User: The target is a DUF4440 domain-containing protein from Acrobeloides nanus.

Target sequence: MVLSQAQIDEIASNFHEKFVKFLALRDPLKVAACYEPNAVLIQSGQETKVWFGREQITQMLKLFLANYNPNAGDKLTQSLATPNGEYVILQGICEEGGNWKPYEVVLRKQSDGSYLITRDEFKV

Starting minibinder: QNLSNLSDEEYLNYLRQFLAIFIDMLRQYKGGDSKKFDKYVLKKIKEFEKHGVEITDEEQKYVDKVEKALKQ

Co-folded model of the target and the binder:
């Protein structure tokens, strides 16, 4: 039971499209629900910050979404997965102030077959 | 509490949780056209080690197995 690259890309695309849709709605609760309850969000680069758990991530999202520009660029550049699809990794770049910065999201398959974020890193 | 400033111990503990995820990826590995994925996962594990995360002897076995396979 080995996933093809096309299957991996489809899983990643579907998740990414949903996530961006919730960002565009500026709905911090819907965005936070895309994370596992014990997920970790990491800001890296010039300044390191960490939010752990859905509660801290929700509070960060409330601040982030207040000024979120849904027209900012975002491009999924690569998706990787374990052969059985238990973990799917999304890698991409997003635009901030005219600069493109990388991000990396690790999805984990849930018991119901859906995917949630277990680790999310974005560079600033 | 919008932002978290973890102690060094708390931060290291979360790095160990991330390491466990990447090790689990190696354990599920059955070969094939996956050298790009293997190299990526190994690079991440080495980055966590550079930040001071210690891996167990059992975890090192999976790392060594994959590294050997990549070198042929």
């Amino acid at each position: 039971m080995v996933l093809s690259q096309a299957q991996i890309d489809e899983i990643a695309s579907n998740f990414h499209e949903k996530f961006v849709k919730f960002l565009a709605l500026r709905d911090p609760l819907k965005v936070a629900a895309c994370y596992e309850p014990n997920a970790v969000l990491i800001q890296s680069g010039q300044e390191t910050k960490v939010w752990f758990g859905r509660e801290q991530i929700t509070q960060m999202l409330k601040l982030f979404l207040a000024n979120y520009n849904p027209n900012a660029g975002d491009k999924l550049t690569q998706s990787l997965a374990t052969p059985n699809g238990e973990y799917v990794i999304l890698q991409g770049i997003c635009e901030e102030g005219g600069n493109w910065k990388p991000y990396e999201v690790v999805l984990r398959k849930q018991s119901d077959g859906s995917y949630l974020i277990t680790r999310d890193e974005f560079k600033v | 509490q919008n932002l978290s400033n973890l102690s060094d111990e708390e931060y290291l503990n979360y790095l160990r949780q991330f390491l466990a995820i990447f090790i689990d990826m190696l354990r599920q590995y059955k070969g094939g056209d996956s050298k790009k994925f293997d190299k990526y996962v190994l690079k991440k594990i080495k980055e966590f080690e550079k930040h001071g995360v210690e891996i167990t002897d059992e975890e090192q076995k999976y790392v060594d197995k994959v590294e050997k396979a990549l070198k042929q």

Advisor: All structures and binding effects here are computed, and none has been measured.

User: What do N13->R and K46->E do to the binder?

Advisor: N13, in helix 1, and K46, in helix 2, have no steady target contact. The predicted effect is strongly positive, making this mutant the running best. Neither new residue makes a steady contact either, so the interface doesn't explain the gain.

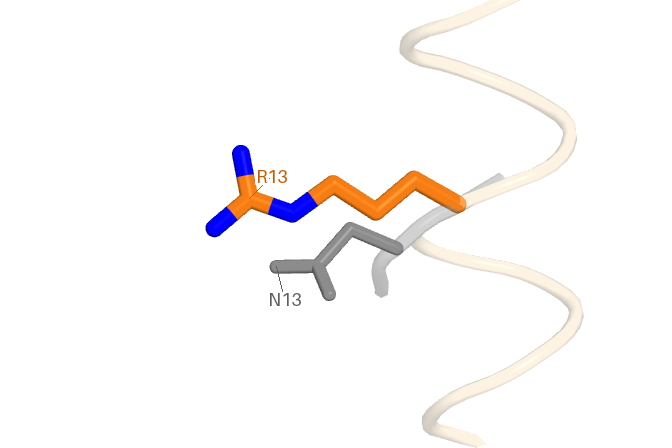
Binder N13->R, with no target residue near enough to draw; close-ups show old side chains gray, new ones orange and target residues blue. In every panel, a dashed line is a polar contact in that particular model; the text follows the consensus of the predictions, so the two can differ.

User: On that background, what about Q28->P with F37->A?

Advisor: Q28, in helix 1, hydrogen-bonds to target T82 and E86, while F37, in helix 2, rests against target A81 and T82. The predicted effect is strongly negative, and no reliable binding arrangement emerges. Proline may disrupt the helix, and alanine removes most of a hydrophobic side chain.

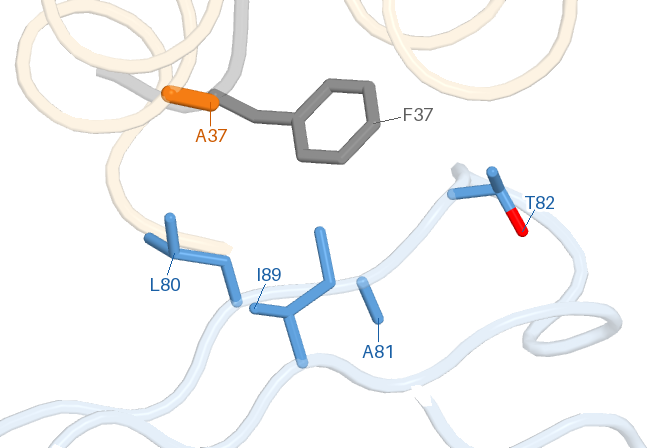
Binder F37->A with target L80, A81, T82 and I89.

User: And Q28->S with Y40->L?

Advisor: Q28 supplies those hydrogen bonds; Y40, in helix 2, lies against target L80 and I89 and hydrogen-bonds to E104. This pair has a large negative predicted effect. S28 touches only target T82, and L40 only I89. Shorter reach and lost hydrogen bonds are plausible causes.

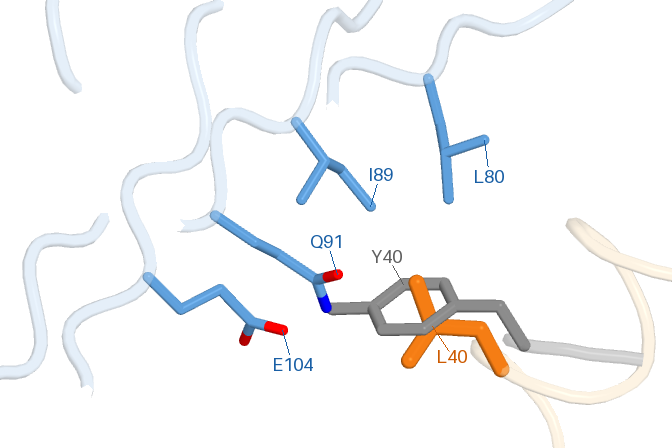
Binder Y40->L with target L80, I89, Q91 and E104.

User: How do L6->N and F18->W fare?

Advisor: L6, in the N-terminal loop, contacts target V50 and F52; F18, in helix 1, meets target V40 and R119. The predicted effect is sharply negative. N6 only grazes target K49, while W18 shifts to target V106, T118 and R119. Losing a hydrophobic anchor could hurt, as could the bulkier ring.

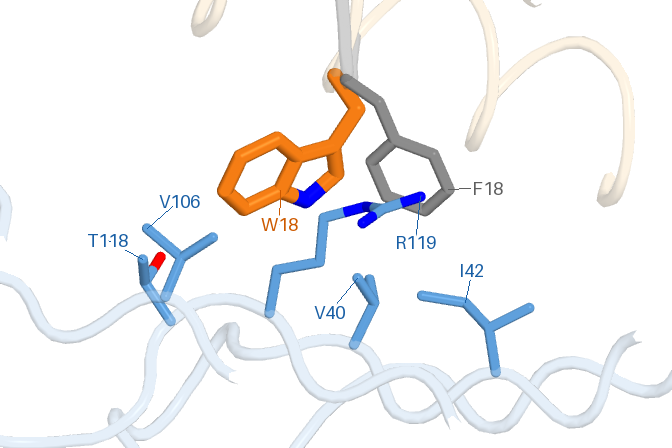
Binder F18->W with target V40, I42, V106, T118 and R119.

User: What about F18->Y with M25->Y?

Advisor: F18 sits against target V40 and R119, and M25, also in helix 1, against target T82, Y87 and I89. Together they give a strongly negative predicted effect. Y18 trades target V40 for V106. Y25 leaves target I89 and hydrogen-bonds to E86, while binder D24 and Q28 lose hydrogen bonds. The larger side chains may displace the helix.

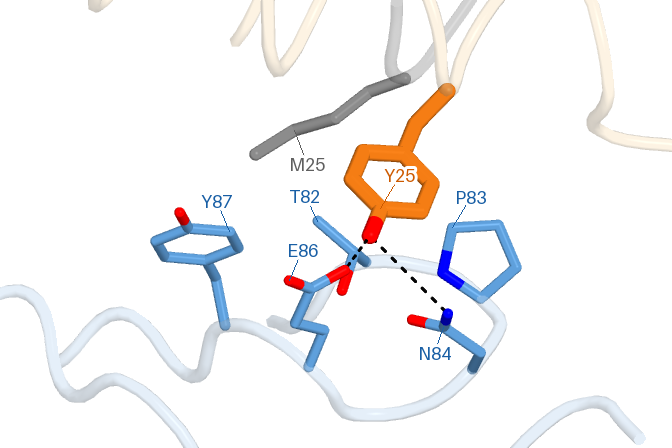
Binder M25->Y, the old binder overlaid on the new pose, with target T82, P83, N84, E86 and Y87.

User: Does L3->I with Q28->E change anything?

Advisor: Loop residue L3 touches target W51, Q56 and Q59, and Q28 bonds to target T82 and E86. The predicted effect is large and negative. I3 keeps similar contacts, but E28 loses both hydrogen bonds and touches target P83 instead. Repulsion from target E86 may contribute.

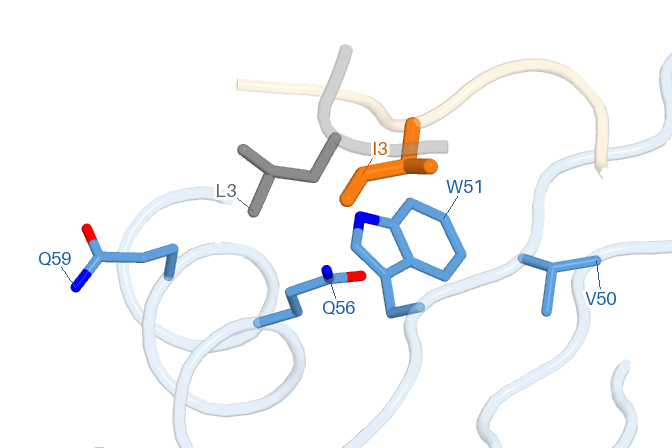
Binder L3->I with target V50, W51, Q56 and Q59.

User: What happens with L3->R and F37->I?

Advisor: L3 lies by target W51, Q56 and Q59, and F37 by A81 and T82. Here the predicted effect is negative. R3 merely brushes target T48, whereas I37 keeps its predecessor's partners and adds target L80. The lost loop contacts may be responsible, although isoleucine also suits helices less well.

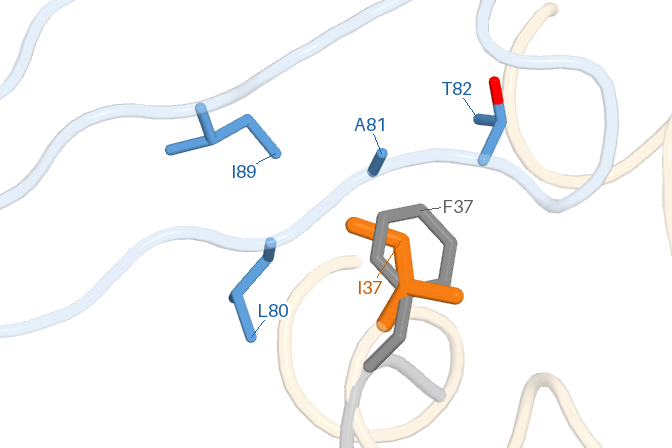
Binder F37->I with target L80, A81, T82 and I89.

User: And I21->L with M25->H?

Advisor: I21, in helix 1, leans on target Y87, which M25 also touches, along with T82 and I89. The predicted effect is heavily negative, with no dependable placement of the binder. Polar histidine may suit this largely hydrophobic patch poorly, and leucine's different branching could also matter.

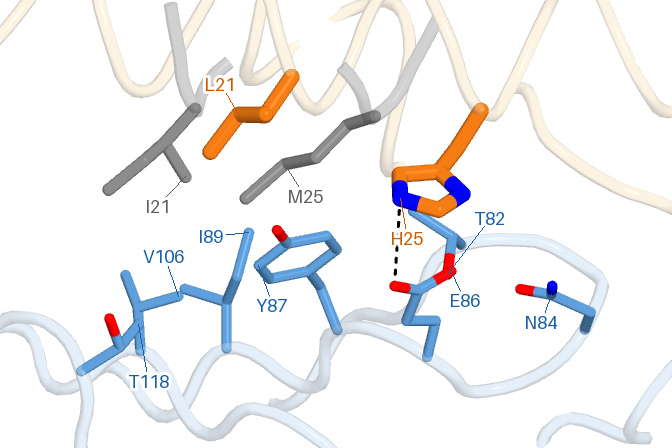
Binder M25->H and I21->L with target T82, N84, E86, Y87, I89, V106 and T118.

User: How about Y14->F with R27->E?

Advisor: In helix 1, Y14 contacts target F52, and R27 forms a salt bridge with target E86. A strongly negative effect is predicted, and the binder's position becomes uncertain. Charge reversal beside target E86 seems likelier to blame than the lost hydroxyl, but neither is tested alone.

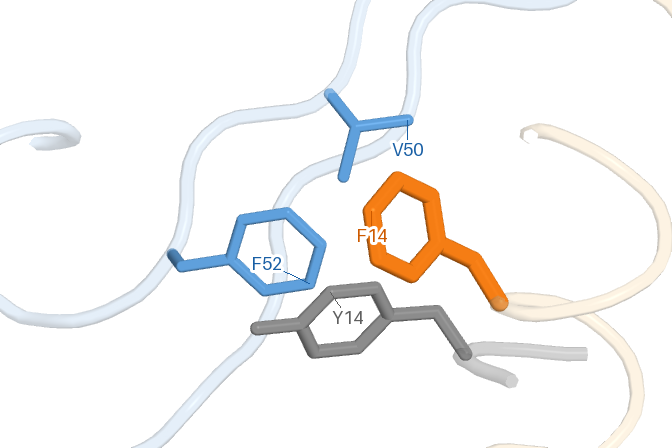
Binder Y14->F with target V50 and F52.

User: What of Y14->V and I21->Q?

Advisor: Y14 and I21 rest on target F52 and Y87, respectively. The predicted effect is steeply negative. Both contacts survive, and Q21 adds a hydrogen bond to target T118. The partners alone don't explain the loss, though less hydrophobic surface may be buried.

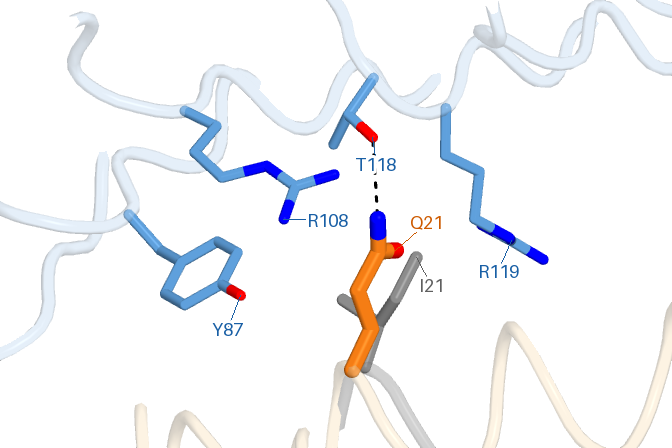
Binder I21->Q with target Y87, R108, T118 and R119.

User: And D33->E with Y40->L?

Advisor: D33, between the helices, grazes target P83; Y40 engages target L80, I89 and E104. For this mutant the predicted effect is strongly negative. E33 still only skims target P83, while L40 makes glancing contacts and no hydrogen bond. Both mutants carrying L40 fall far behind, suggesting that tyrosine's reach and hydroxyl matter.

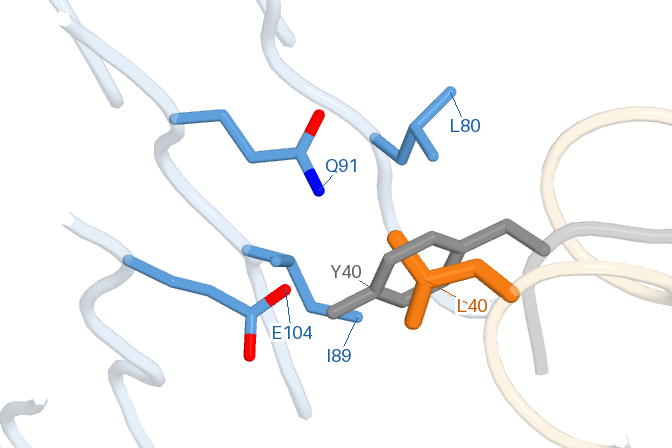
Binder Y40->L with target L80, I89, Q91 and E104.

User: What do L3->H and K44->R do?

Advisor: L3 contacts target W51, Q56 and Q59. K44, in helix 2, pairs with target E104 but lies near positively charged R119. The predicted effect comes out negative. R44 forms salt bridges with target E104 and E121, but H3 scarcely reaches target T48. Lost loop packing may outweigh the extra bridge.

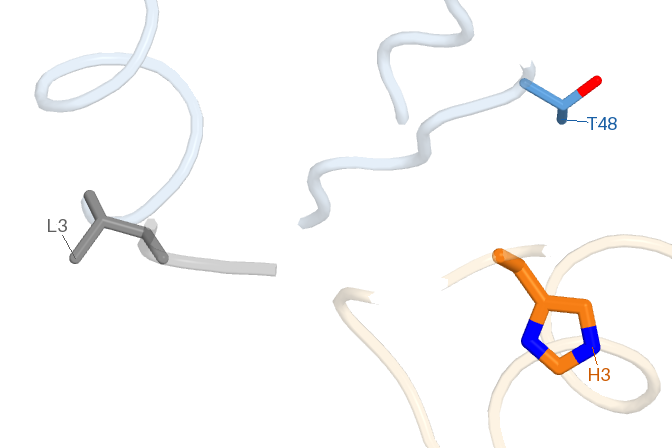
Binder L3->H, the old binder overlaid on the new pose, with target T48.

User: How does S4->Y with D24->L go?

Advisor: Loop residue S4 hydrogen-bonds to the backbone of target V50. D24, in helix 1, bonds to target Y87, close to like-charged E86. The predicted effect is severely negative, and no convincing complex forms. Losing those hydrogen bonds may cost more than easing the repulsion gains, and tyrosine may crowd the loop.

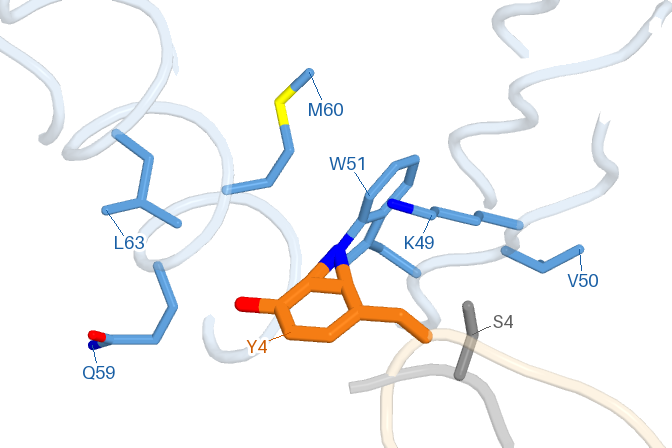
Binder S4->Y with target K49, V50, W51, Q59, M60 and L63.

User: What about Q1->M and Q28->F?

Advisor: Q1 has no steady contact, while Q28 bonds to target T82 and E86. The predicted effect is positive, and this mutant becomes the running best. The binder shifts: M1 touches target F52 and forms a backbone hydrogen bond with V50, while F28 lies against target T82, E86 and Y87. Binder L3 loses target W51 and Q56. Broad ring packing may replace glutamine's bonds as proline, serine and glutamate cannot, though M1 may share the credit.

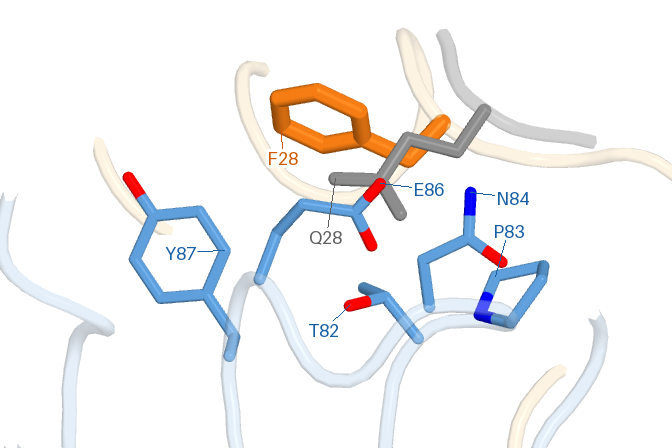
Binder Q28->F with target T82, P83, N84, E86 and Y87.

User: From there, what do Y14->M and I21->V do?

Advisor: Y14 touches target F52, and I21 now reaches target Y87, T118 and R119. The pair's predicted effect is negative. M14 contacts target V50 and F52, while V21 loses target R119. Valine may be too short, or methionine a poor replacement for the ring.

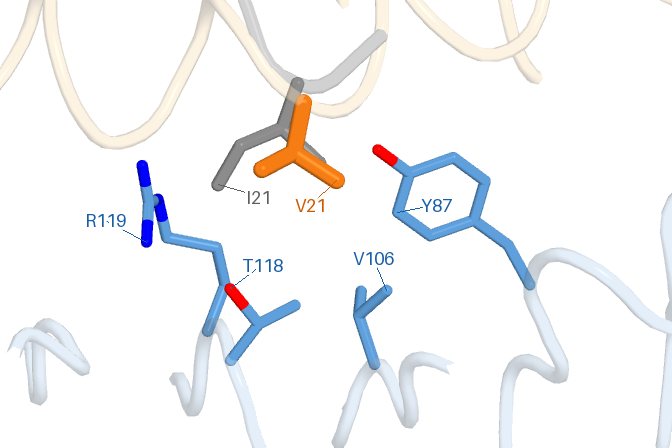
Binder I21->V with target Y87, V106, T118 and R119.

User: And F18->N with F37->L?

Advisor: F18 now covers target V40, I42, V50 and F52, and F37 meets target A81, T82 and I89. A positive effect is predicted, so both substitutions join the running best. N18 hydrogen-bonds to target R119, L37 contacts target L80, A81 and I89, and binder Y14 gains target V50. Small, polar asparagine may fit beside the arginine better than tryptophan or tyrosine. Leucine keeps bulk that alanine lacks and favors helices more than isoleucine. Either could drive the gain.

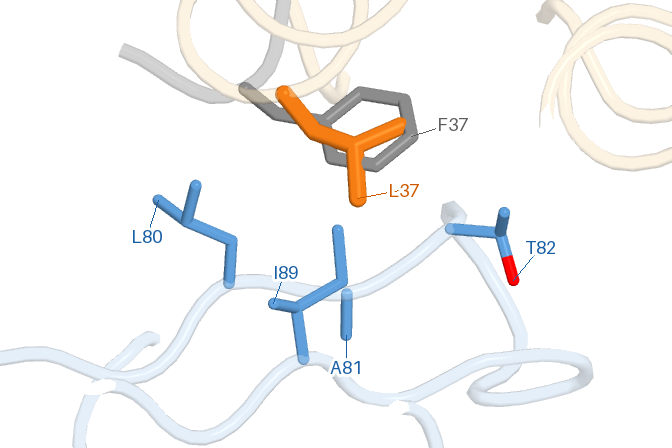
Binder F37->L with target L80, A81, T82 and I89.

User: Which design is best overall, and what does this target want?

Advisor: That last mutant is best, with a confidently modelled interface and a large predicted gain over the start. It carries Q1->M, N13->R, F18->N, Q28->F, F37->L and K46->E.

Final sequence: MNLSNLSDEEYLRYLRQNLAIFIDMLRFYKGGDSKKLDKYVLKKIEEFEKHGVEITDEEQKYVDKVEKALKQ

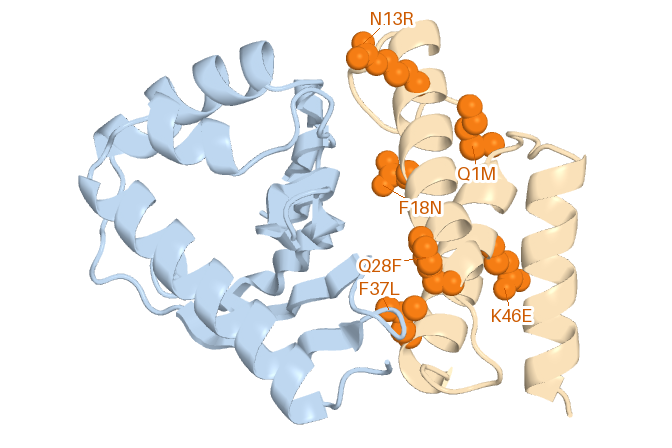
The final complex, target pale blue and binder pale orange, with changed side chains as orange spheres.

Substitutions came in pairs, so individual preferences are inferred. The predictions favor hydrophobic cover over the target's strands: binder L6 and Y14 around target V50 and F52, I21 on target T118, M25 and F28 around target T82 and Y87, and L37 and Y40 on target L80 and I89.

They also favor well-placed hydrogen bonds, from binder N18 to target R119, D24 to target Y87, and Y40 to target E104. Binder R13 and E46 are worth keeping, though their joint gain is unexplained.

They disfavor larger rings at binder position 18, polar rings at 25, shorter side chains at 21 and 40, and proline at 28. New negative charge at 27 or 28, beside target E86, also appears unwelcome.